# Replacements in a minibinder against a guanylate kinase-like domain

A lone tyrosine, set in a helix among hydrophobic and acidic side chains, distinguishes this site on a guanylate kinase-like domain-containing protein from the Patescibacteria group. A 64-residue minibinder meets it through two helices. All structures and binding effects described here are computed, not measured.

Target sequence: MRLINFEMSKFLLLLGASGVGKSTIINELKKLDPRFVYISPFMTRPLREGEDEKVSVDKETFKELEDAGKFVIVNELYGISYGTPYEPIVDAFDSGNFPVLDFPISRLDVVKKIFPGQLYIVYVYPPSLEILRERLKSRPERMRESEEEIERMGESKETFELSVVNHEGHTKEVAETIYRGYLESLTKESKE

Starting binder: QREFIYDLAGRIYRIQRRRFKERAREGDGSESYSEFMRAYFRALRKLLKAEDDEEALALFEELQ

The predicted pose of the binder on its target:
């Protein structure tokens, strides 16, 4: 009897500082292949401009959802809770789709523990810290978040399948690089 | 706090994935990946509700 070769979908994890262009990369990925599905996090802060695909709930609702077992991963950053819902992930795998998660470096170790062999991890760098600071100069809250993520990255011993630089005007090429690497990872048998 | 629970979850994942691969290999190919993932998510949800390491270990032994 032969082993069944499972070319299973993986989580595409996109890491990187706020303002580095992860949402634009995700949009380009969806244009390249409509099987990419962004997994919308729940969070306890108001939506920011352009956050149409995230879900804002109050703390009581968040707690109710958490207690009902609706989240596979819960994070807290800056007093804000974030929940990754499990049902859209299962639906994506069931449909042969590619779930995409926007995720902080500080919780990567947890995801690696609970989904061993099912991650394709990409770290997205800005072209330079100077460019990132210029993008965020009018948004000090986001600049603080970005600086803390960069600091955590500098202290981290975590490894990634891919690191990319999101050069201005080249997000389409960055997405193509991620796409090729992701597809290649699906054709290899996972070791656990 | 939660590190022990996460370690147990990963162990359940590996056990259930191995069993799924064995059933799929020996069966007629009707086993679905989504059914495996749903079973794992049910186990994960139970483990995440554990209030301490002793409860988590008891749930792990029941779930494996």
């Amino acid at each position: 009897m032969r082993l069944i070769n499972f070319e299973m979908s993986k989580f595409l994890l996109l890491l990187g500082a706020s303002g580095v262009g992860k949402s634009t990369i995700i949009n380009e990925l969806k244009k390249l292949d409509p099987r990419f599905v962004y997994i919308s996090p729940f969070m306890t802060r108001p939506l920011r401009e352009g956050e149409d695909e995230k879900v804002s709930v109050d703390k009581e609702t968040f707690k109710e959802l958490e207690d009902a077992g609706k989240f596979v991963i819960v994070n807290e950053l800056y007093g804000i809770s974030y929940g990754t819902p499990y049902e859209p992930i299962v639906d994506a795998f069931d449909s042969g789709n590619f779930p995409v998660l926007d995720f902080p470096i500080s919780r990567l170790d947890v995801v690696k523990k609970i989904f061993p062999g099912q991650l394709y991890i990409v770290y997205v760098y800005p072209p330079s810290l100077e460019i990132l600071r210029e993008r965020l100069k009018s948004r000090p809250e986001r600049m603080r978040e970005s600086e803390e993520e960069i600091e955590r990255m500098g202290e981290s011993k975590e490894t990634f399948e891919l690191s990319v630089v999101n050069h201005e005007g080249h997000t389409k090429e960055v997405a193509e690089t991620i796409y090729r690497g992701y597809l290649e990872s699906l054709t290899k048998e996972s070791k656990e | 706090q939660r590190e022990f629970i996460y370690d147990l979850a990963g162990r359940i994942y590996r056990i259930q994935r191995r069993r799924f691969k064995e059933r799929a290999r020996e069966g007629d190919g009707s086993e679905s990946y989504s059914e495996f993932m749903r079973a794992y998510f049910r186990a994960l949800r139970k483990l995440l509700k554990a209030e301490d390491d002793e409860e988590a270990l008891a749930l792990f032994e029941e779930l494996q």

The binder's first helix faces target Arg107 through Gln118, and its second covers that tyrosine, Tyr86, along with Val90 and Phe93. Replacements always refer to the binder. Each trial modifies, and is compared with, the best design so far, called the template.

## Trial 1: Tyr33Phe/Ser34Ala

In the second helix, Tyr33 contacts target Met8 and Phe93 and hydrogen-bonds to Gln118, while Ser34 hydrogen-bonds to target Asp94. The variant's estimated affinity is higher than the template's, and both replacements are kept. Phe33 stays against Phe93 and Ala34 against Asp94, without those hydrogen bonds. Binder Tyr13 and Met37 now reach target Phe115, so improved packing may outweigh the missing hydroxyls.

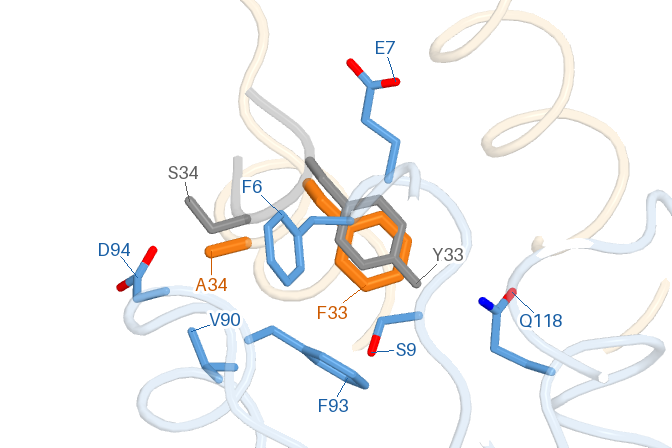
Tyr33Phe/Ser34Ala near target Phe93, Asp94 and Gln118, with old side chains gray, new ones orange and target residues blue. Dashes in these pictures mark polar contacts in a single prediction; some don't hold up in repeat predictions, and the text doesn't count them.

## Trial 2: Leu44Arg

Leu44, in the second helix, grazes target Val72 and Ile114. The predicted outcome is a large loss of affinity, and leucine stays. The variant has no reliable bound model. These aliphatic neighbors probably offer nothing to compensate arginine's charge.

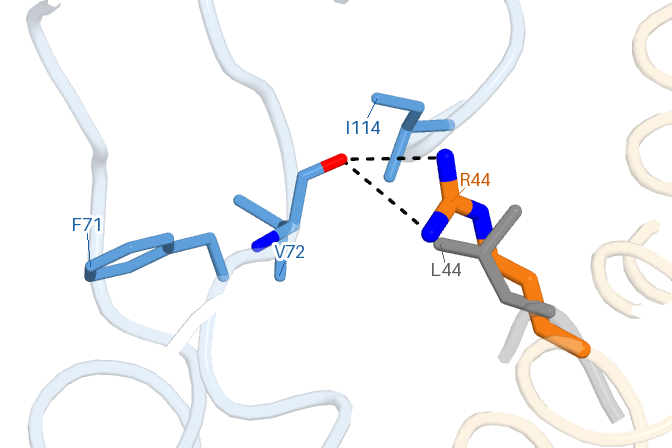
Leu44Arg beside target Phe71, Val72 and Ile114.

## Trial 3: Tyr13Val/Tyr40Met

Tyr13, in the first helix, lies against target Phe115, Pro116 and Gln118, hydrogen-bonding to the last. Tyr40, in the second, contacts Phe115 and hydrogen-bonds to the Ile114 backbone. With these replacements, the modelled binder ends up binding worse, and the template stands. The pose shifts, Val13 only skims Ile114 and Gln118, and Met40 finds no stable partner. Losing either ring or its hydrogen bond could be responsible.

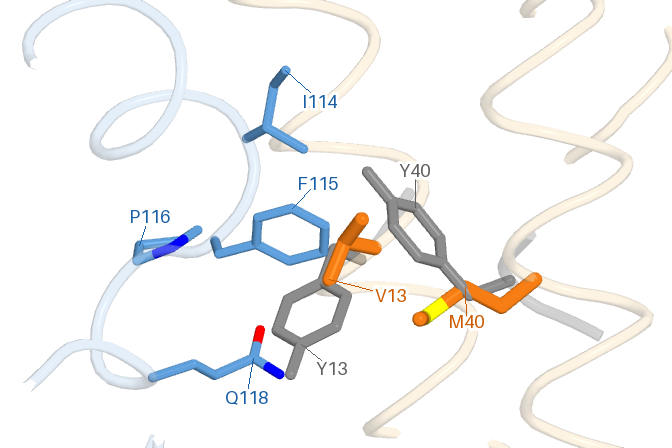
Tyr13Val/Tyr40Met beside target Ile114, Phe115, Pro116 and Gln118.

## Trial 4: Tyr6Phe/Gly10Ala

In the first helix, Tyr6 hydrogen-bonds to target Arg107 and rests on Val110, Lys113 and Ile114. Gly10 lightly contacts Lys113, Ile114 and Pro116. The pair is predicted to be strongly unfavorable for binding and is dropped. No dependable pose emerges. The missing hydroxyl, a methyl group crowding the target, or both may be at fault.

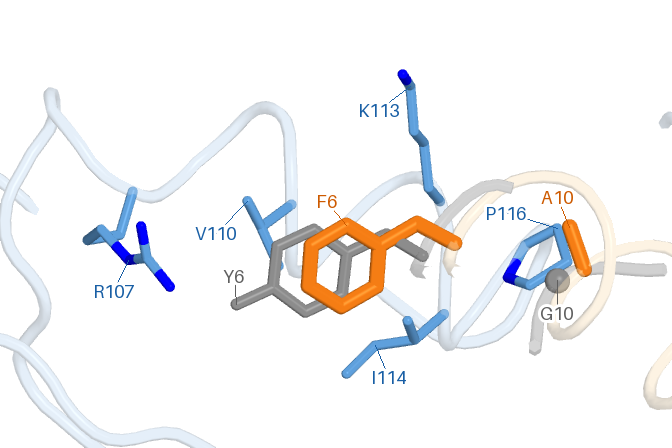
Tyr6Phe/Gly10Ala near target Arg107, Val110, Lys113, Ile114 and Pro116.

## Trial 5: Tyr6Val/Phe33His

Tyr6 spans target Arg107 to Ile114, and Phe33 sits against target Phe93. Affinity is estimated to fall below the template's, so neither replacement is retained. His33 keeps Phe93 and adds a hydrogen bond to Gln118, but Val6 reaches only Lys113, and binder Arg14 loses its salt bridge to target Glu192. Valine's short reach is a plausible cause, although histidine may contribute.

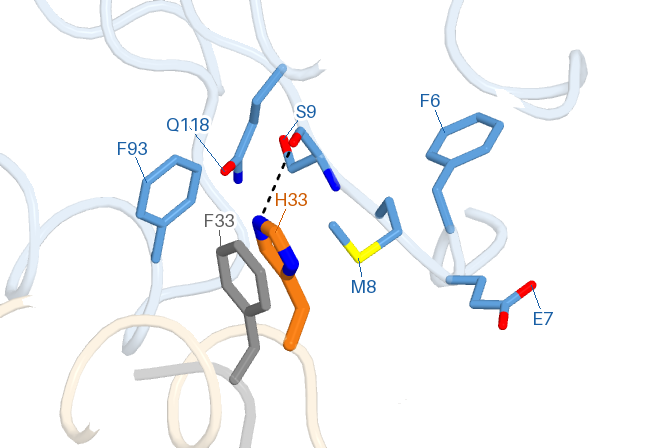
Phe33His near target Ser9, Phe93 and Gln118.

## Trial 6: Lys21Glu

Lys21, in the first helix, has no persistent target contact in the template. The prediction is a gain of affinity, and this variant becomes the template. Glu21 settles against target Phe6, while binder Arg14 and Arg17 lose their bonds to target Glu192 and the Pro116 backbone. These contacts do not clearly explain the gain. An acidic residue may help by easing repulsion along this arginine-rich helix.

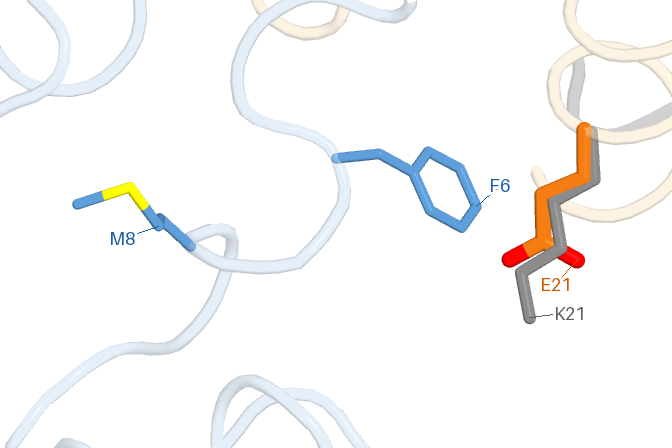
Lys21Glu beside target Phe6 and Met8.

## Trial 7: Ser32Thr/Phe41Gly

Ser32, in the connecting loop, brushes target Asp94. Phe41, in the second helix, packs extensively against target Val72, Tyr86, Ile89, Val90 and Phe115. In the model, the variant ends up binding better, and both replacements carry forward.

Thr32 remains marginal, and Gly41 only just reaches Tyr86. However, binder Met37 gains contact with target Phe11 and a backbone hydrogen bond to Tyr86, and the binder's Gly27 backbone bonds to target Arg2. Removing the ring may let the helix seat more closely, though this trial cannot separate the two replacements.

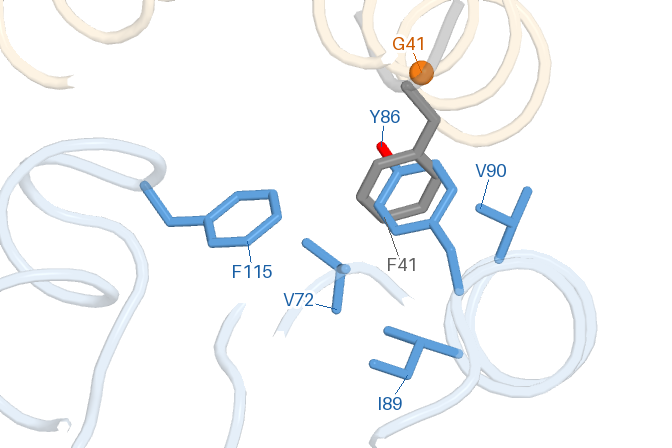
Phe41Gly facing target Val72, Tyr86, Ile89, Val90 and Phe115.

## Trial 8: Tyr40Asp

Tyr40 contacts target Phe115 and hydrogen-bonds to the Ile114 backbone. Aspartate here is computed to be highly unfavorable for binding and is rejected. No convincing complex is obtained. The short, charged side chain probably can neither reach that backbone nor suit its nonpolar surroundings. Like methionine in trial 3, it lacks tyrosine's ring and hydroxyl.

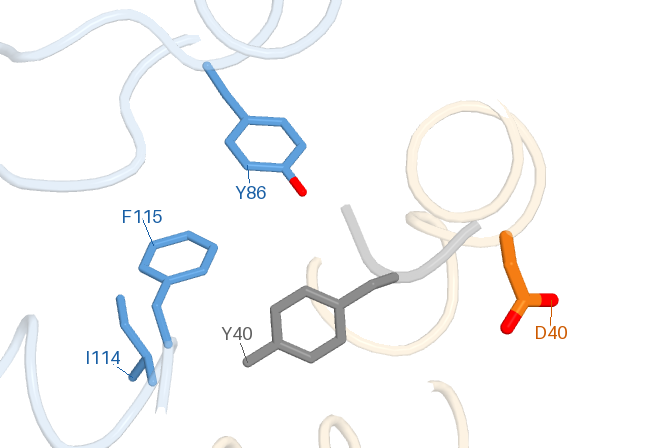
Tyr40Asp, overlaid on the template's pose, near target Tyr86, Ile114 and Phe115.

## Trial 9: Tyr6Val/Tyr13Phe

These first-helix tyrosines hydrogen-bond to target Arg107 and Gln118, respectively, besides packing nearby. The variant's estimated affinity is lower than that of the template, which is unchanged. Val6 contacts Val110 and Lys113 but misses Arg107 and Ile114. Phe13 preserves the ring's packing without the hydrogen bond, and the binder's backbone bonds to target Arg2 disappear. Either tyrosine's absence may account for the decline.

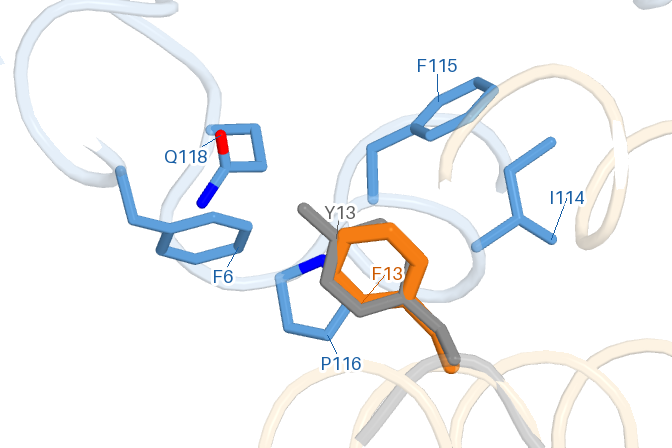
Tyr13Phe beside target Phe115, Pro116 and Gln118.

## Trial 10: Ala24Gln/Met37Ile

Ala24, in the first helix, bonds through its backbone to target Arg2. Met37, in the second, lies among target Phe11, Tyr86, Val90, Phe93 and Gln118. A large loss of affinity is predicted, and the pair is discarded. Gln24 contacts Phe6 instead of Arg2, Ile37 retains only Tyr86 and Phe93, and binder Arg38 loses its salt bridges to target Glu87 and Asp91. Branched isoleucine may fill this pocket less well than flexible methionine, but glutamine could share the cost.

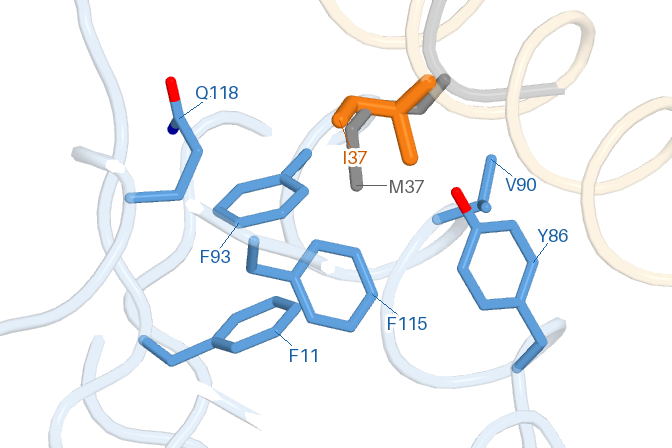
Met37Ile among target Phe11, Tyr86, Val90 and Phe93.

## Trial 11: Ser30Gly/Glu31Ala

Neither of these loop residues has a lasting target contact. The modelled variant binds about as well as before, and the template is retained. The new residues also stay clear of the target, consistent with tolerant positions. The backbone bonds to target Arg2 and binder Arg38's salt bridge to target Glu87 lapse at little apparent cost.

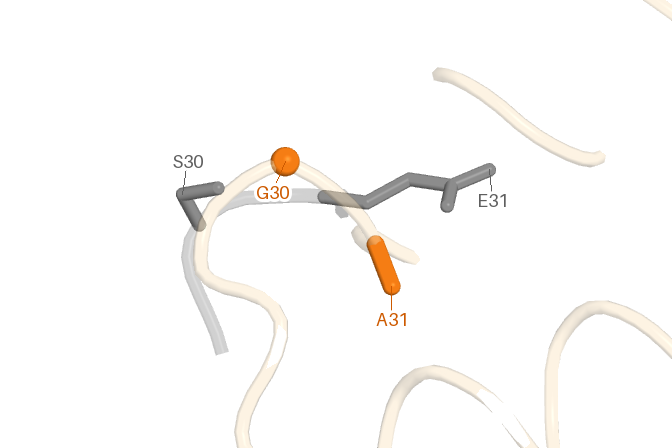
Ser30Gly/Glu31Ala, with no target residue close enough to be drawn.

## Trial 12: Tyr13Phe/Leu44Phe

Tyr13 hydrogen-bonds to target Gln118 beside Phe115 and Pro116, and Leu44 now rests on target Ile114. The combination is expected to be unfavorable for binding and is not adopted. Phe44 adds contact with Val72, but Phe13 again lacks the hydrogen bond, and binder Tyr6 loses target Lys113. The parallel with trial 9 suggests that the Tyr13 hydroxyl matters, although extra bulk at position 44 may also interfere.

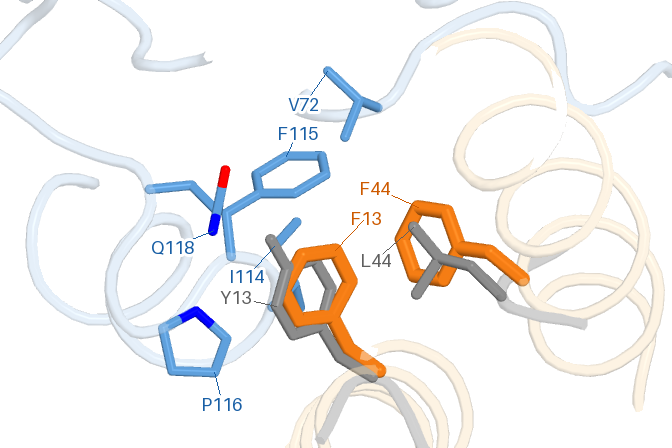
Tyr13Phe/Leu44Phe near target Val72, Ile114, Pro116 and Gln118.

## Trial 13: Ser30Gly/Gly41Phe

Ser30 has no steady partner, and Gly41 lies just within reach of target Tyr86. Estimated affinity is below the template's, so Ser30 and Gly41 remain. Gly30 makes no steady contact. Phe41 recovers its broad hydrophobic packing, yet binder Tyr6 loses its bond to target Arg107, Gly27 its bond to Arg2, and Phe33 its contact with Gln118. Because Ser30Gly was tolerated in trial 11, the ring is the likelier cause, perhaps packing well locally at the expense of the overall fit.

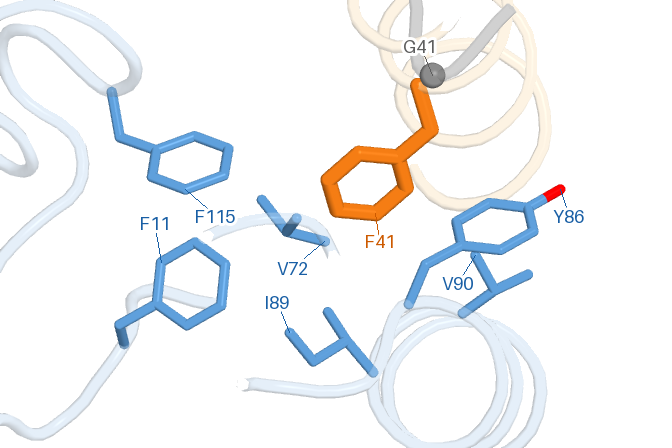
Gly41Phe against target Val72, Tyr86, Ile89, Val90 and Phe115.

## Trial 14: Gly10Leu/Glu21Met

In the first helix, Gly10 skims target Lys113 and Pro116, and Glu21 contacts target Phe6. The computed outcome is a steep loss of affinity, and the template is kept. Leu10 presses against Lys113 and Pro116, while Met21 has no stable partner. Binder Tyr6 loses target Lys113 and Ile114, and Tyr13 loses Phe115. Together with trial 4, this suggests that a side chain at position 10 props the helix away, although neither trial isolates it.

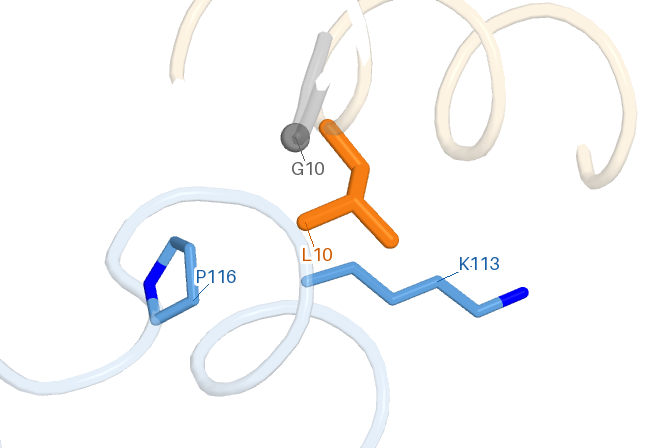
Gly10Leu beside target Lys113 and Pro116.

## Trial 15: Met37Tyr/Leu48Val

In the second helix, Met37 occupies the pocket around target Phe11, Tyr86, Val90 and Phe93, and Leu48 grazes target Val72. The variant is predicted to bind far worse and is set aside. No credible pose is found. Given leucine's peripheral role, a rigid tyrosine fitting poorly in the methionine pocket is the more likely explanation.

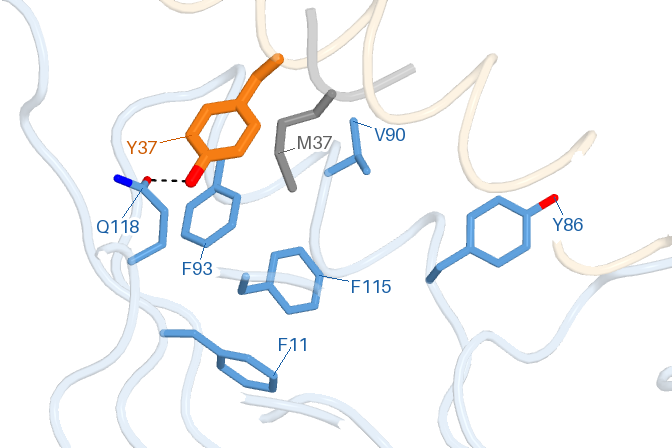
Met37Tyr among target Phe11, Tyr86, Val90, Phe93 and Phe115.

## The final design and what the target favors

The best design is the trial 7 variant, carrying Lys21Glu/Ser32Thr/Tyr33Phe/Ser34Ala/Phe41Gly. Its interface is confidently modelled, and it is predicted to bind far better than the starting binder.

Final binder: QREFIYDLAGRIYRIQRRRFEERAREGDGSETFAEFMRAYGRALRKLLKAEDDEEALALFEELQ

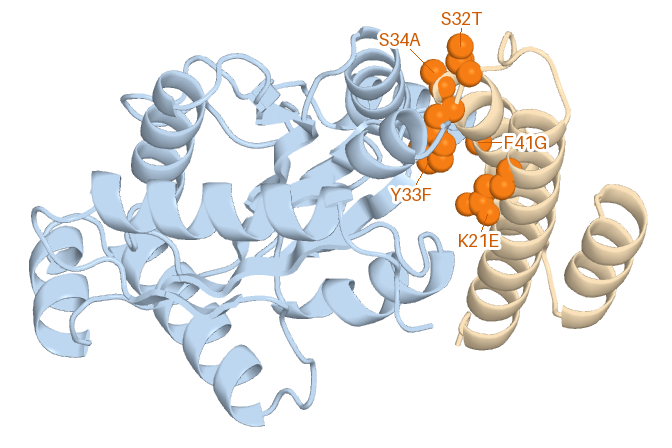
The final complex, with the target pale blue, the binder pale orange and side chains that differ from the start as orange spheres.

The predictions favor tyrosines at binder positions 6, 13 and 40, each combining nonpolar packing with a hydrogen bond, to target Arg107, Gln118 and the Ile114 backbone, respectively. Of these, only position 40 was replaced alone. Flexible Met37 suits the pocket between target Phe11, Tyr86, Val90 and Phe93, flanked by Phe33 and Ala34. Glutamate is preferred to lysine at position 21. Binder Glu3 pairs with target Lys113, and Arg38 with Glu87, Asp91 and Asp94, though neither was varied.

The models also favor glycine at positions 10 and 41, apparently allowing both helices to approach closely, while loop positions 30 and 31 seem tolerant. They argue against aspartate at 40, arginine in place of Leu44, branched or aromatic residues at 37, and bulk that adds local contact while disturbing the tyrosines.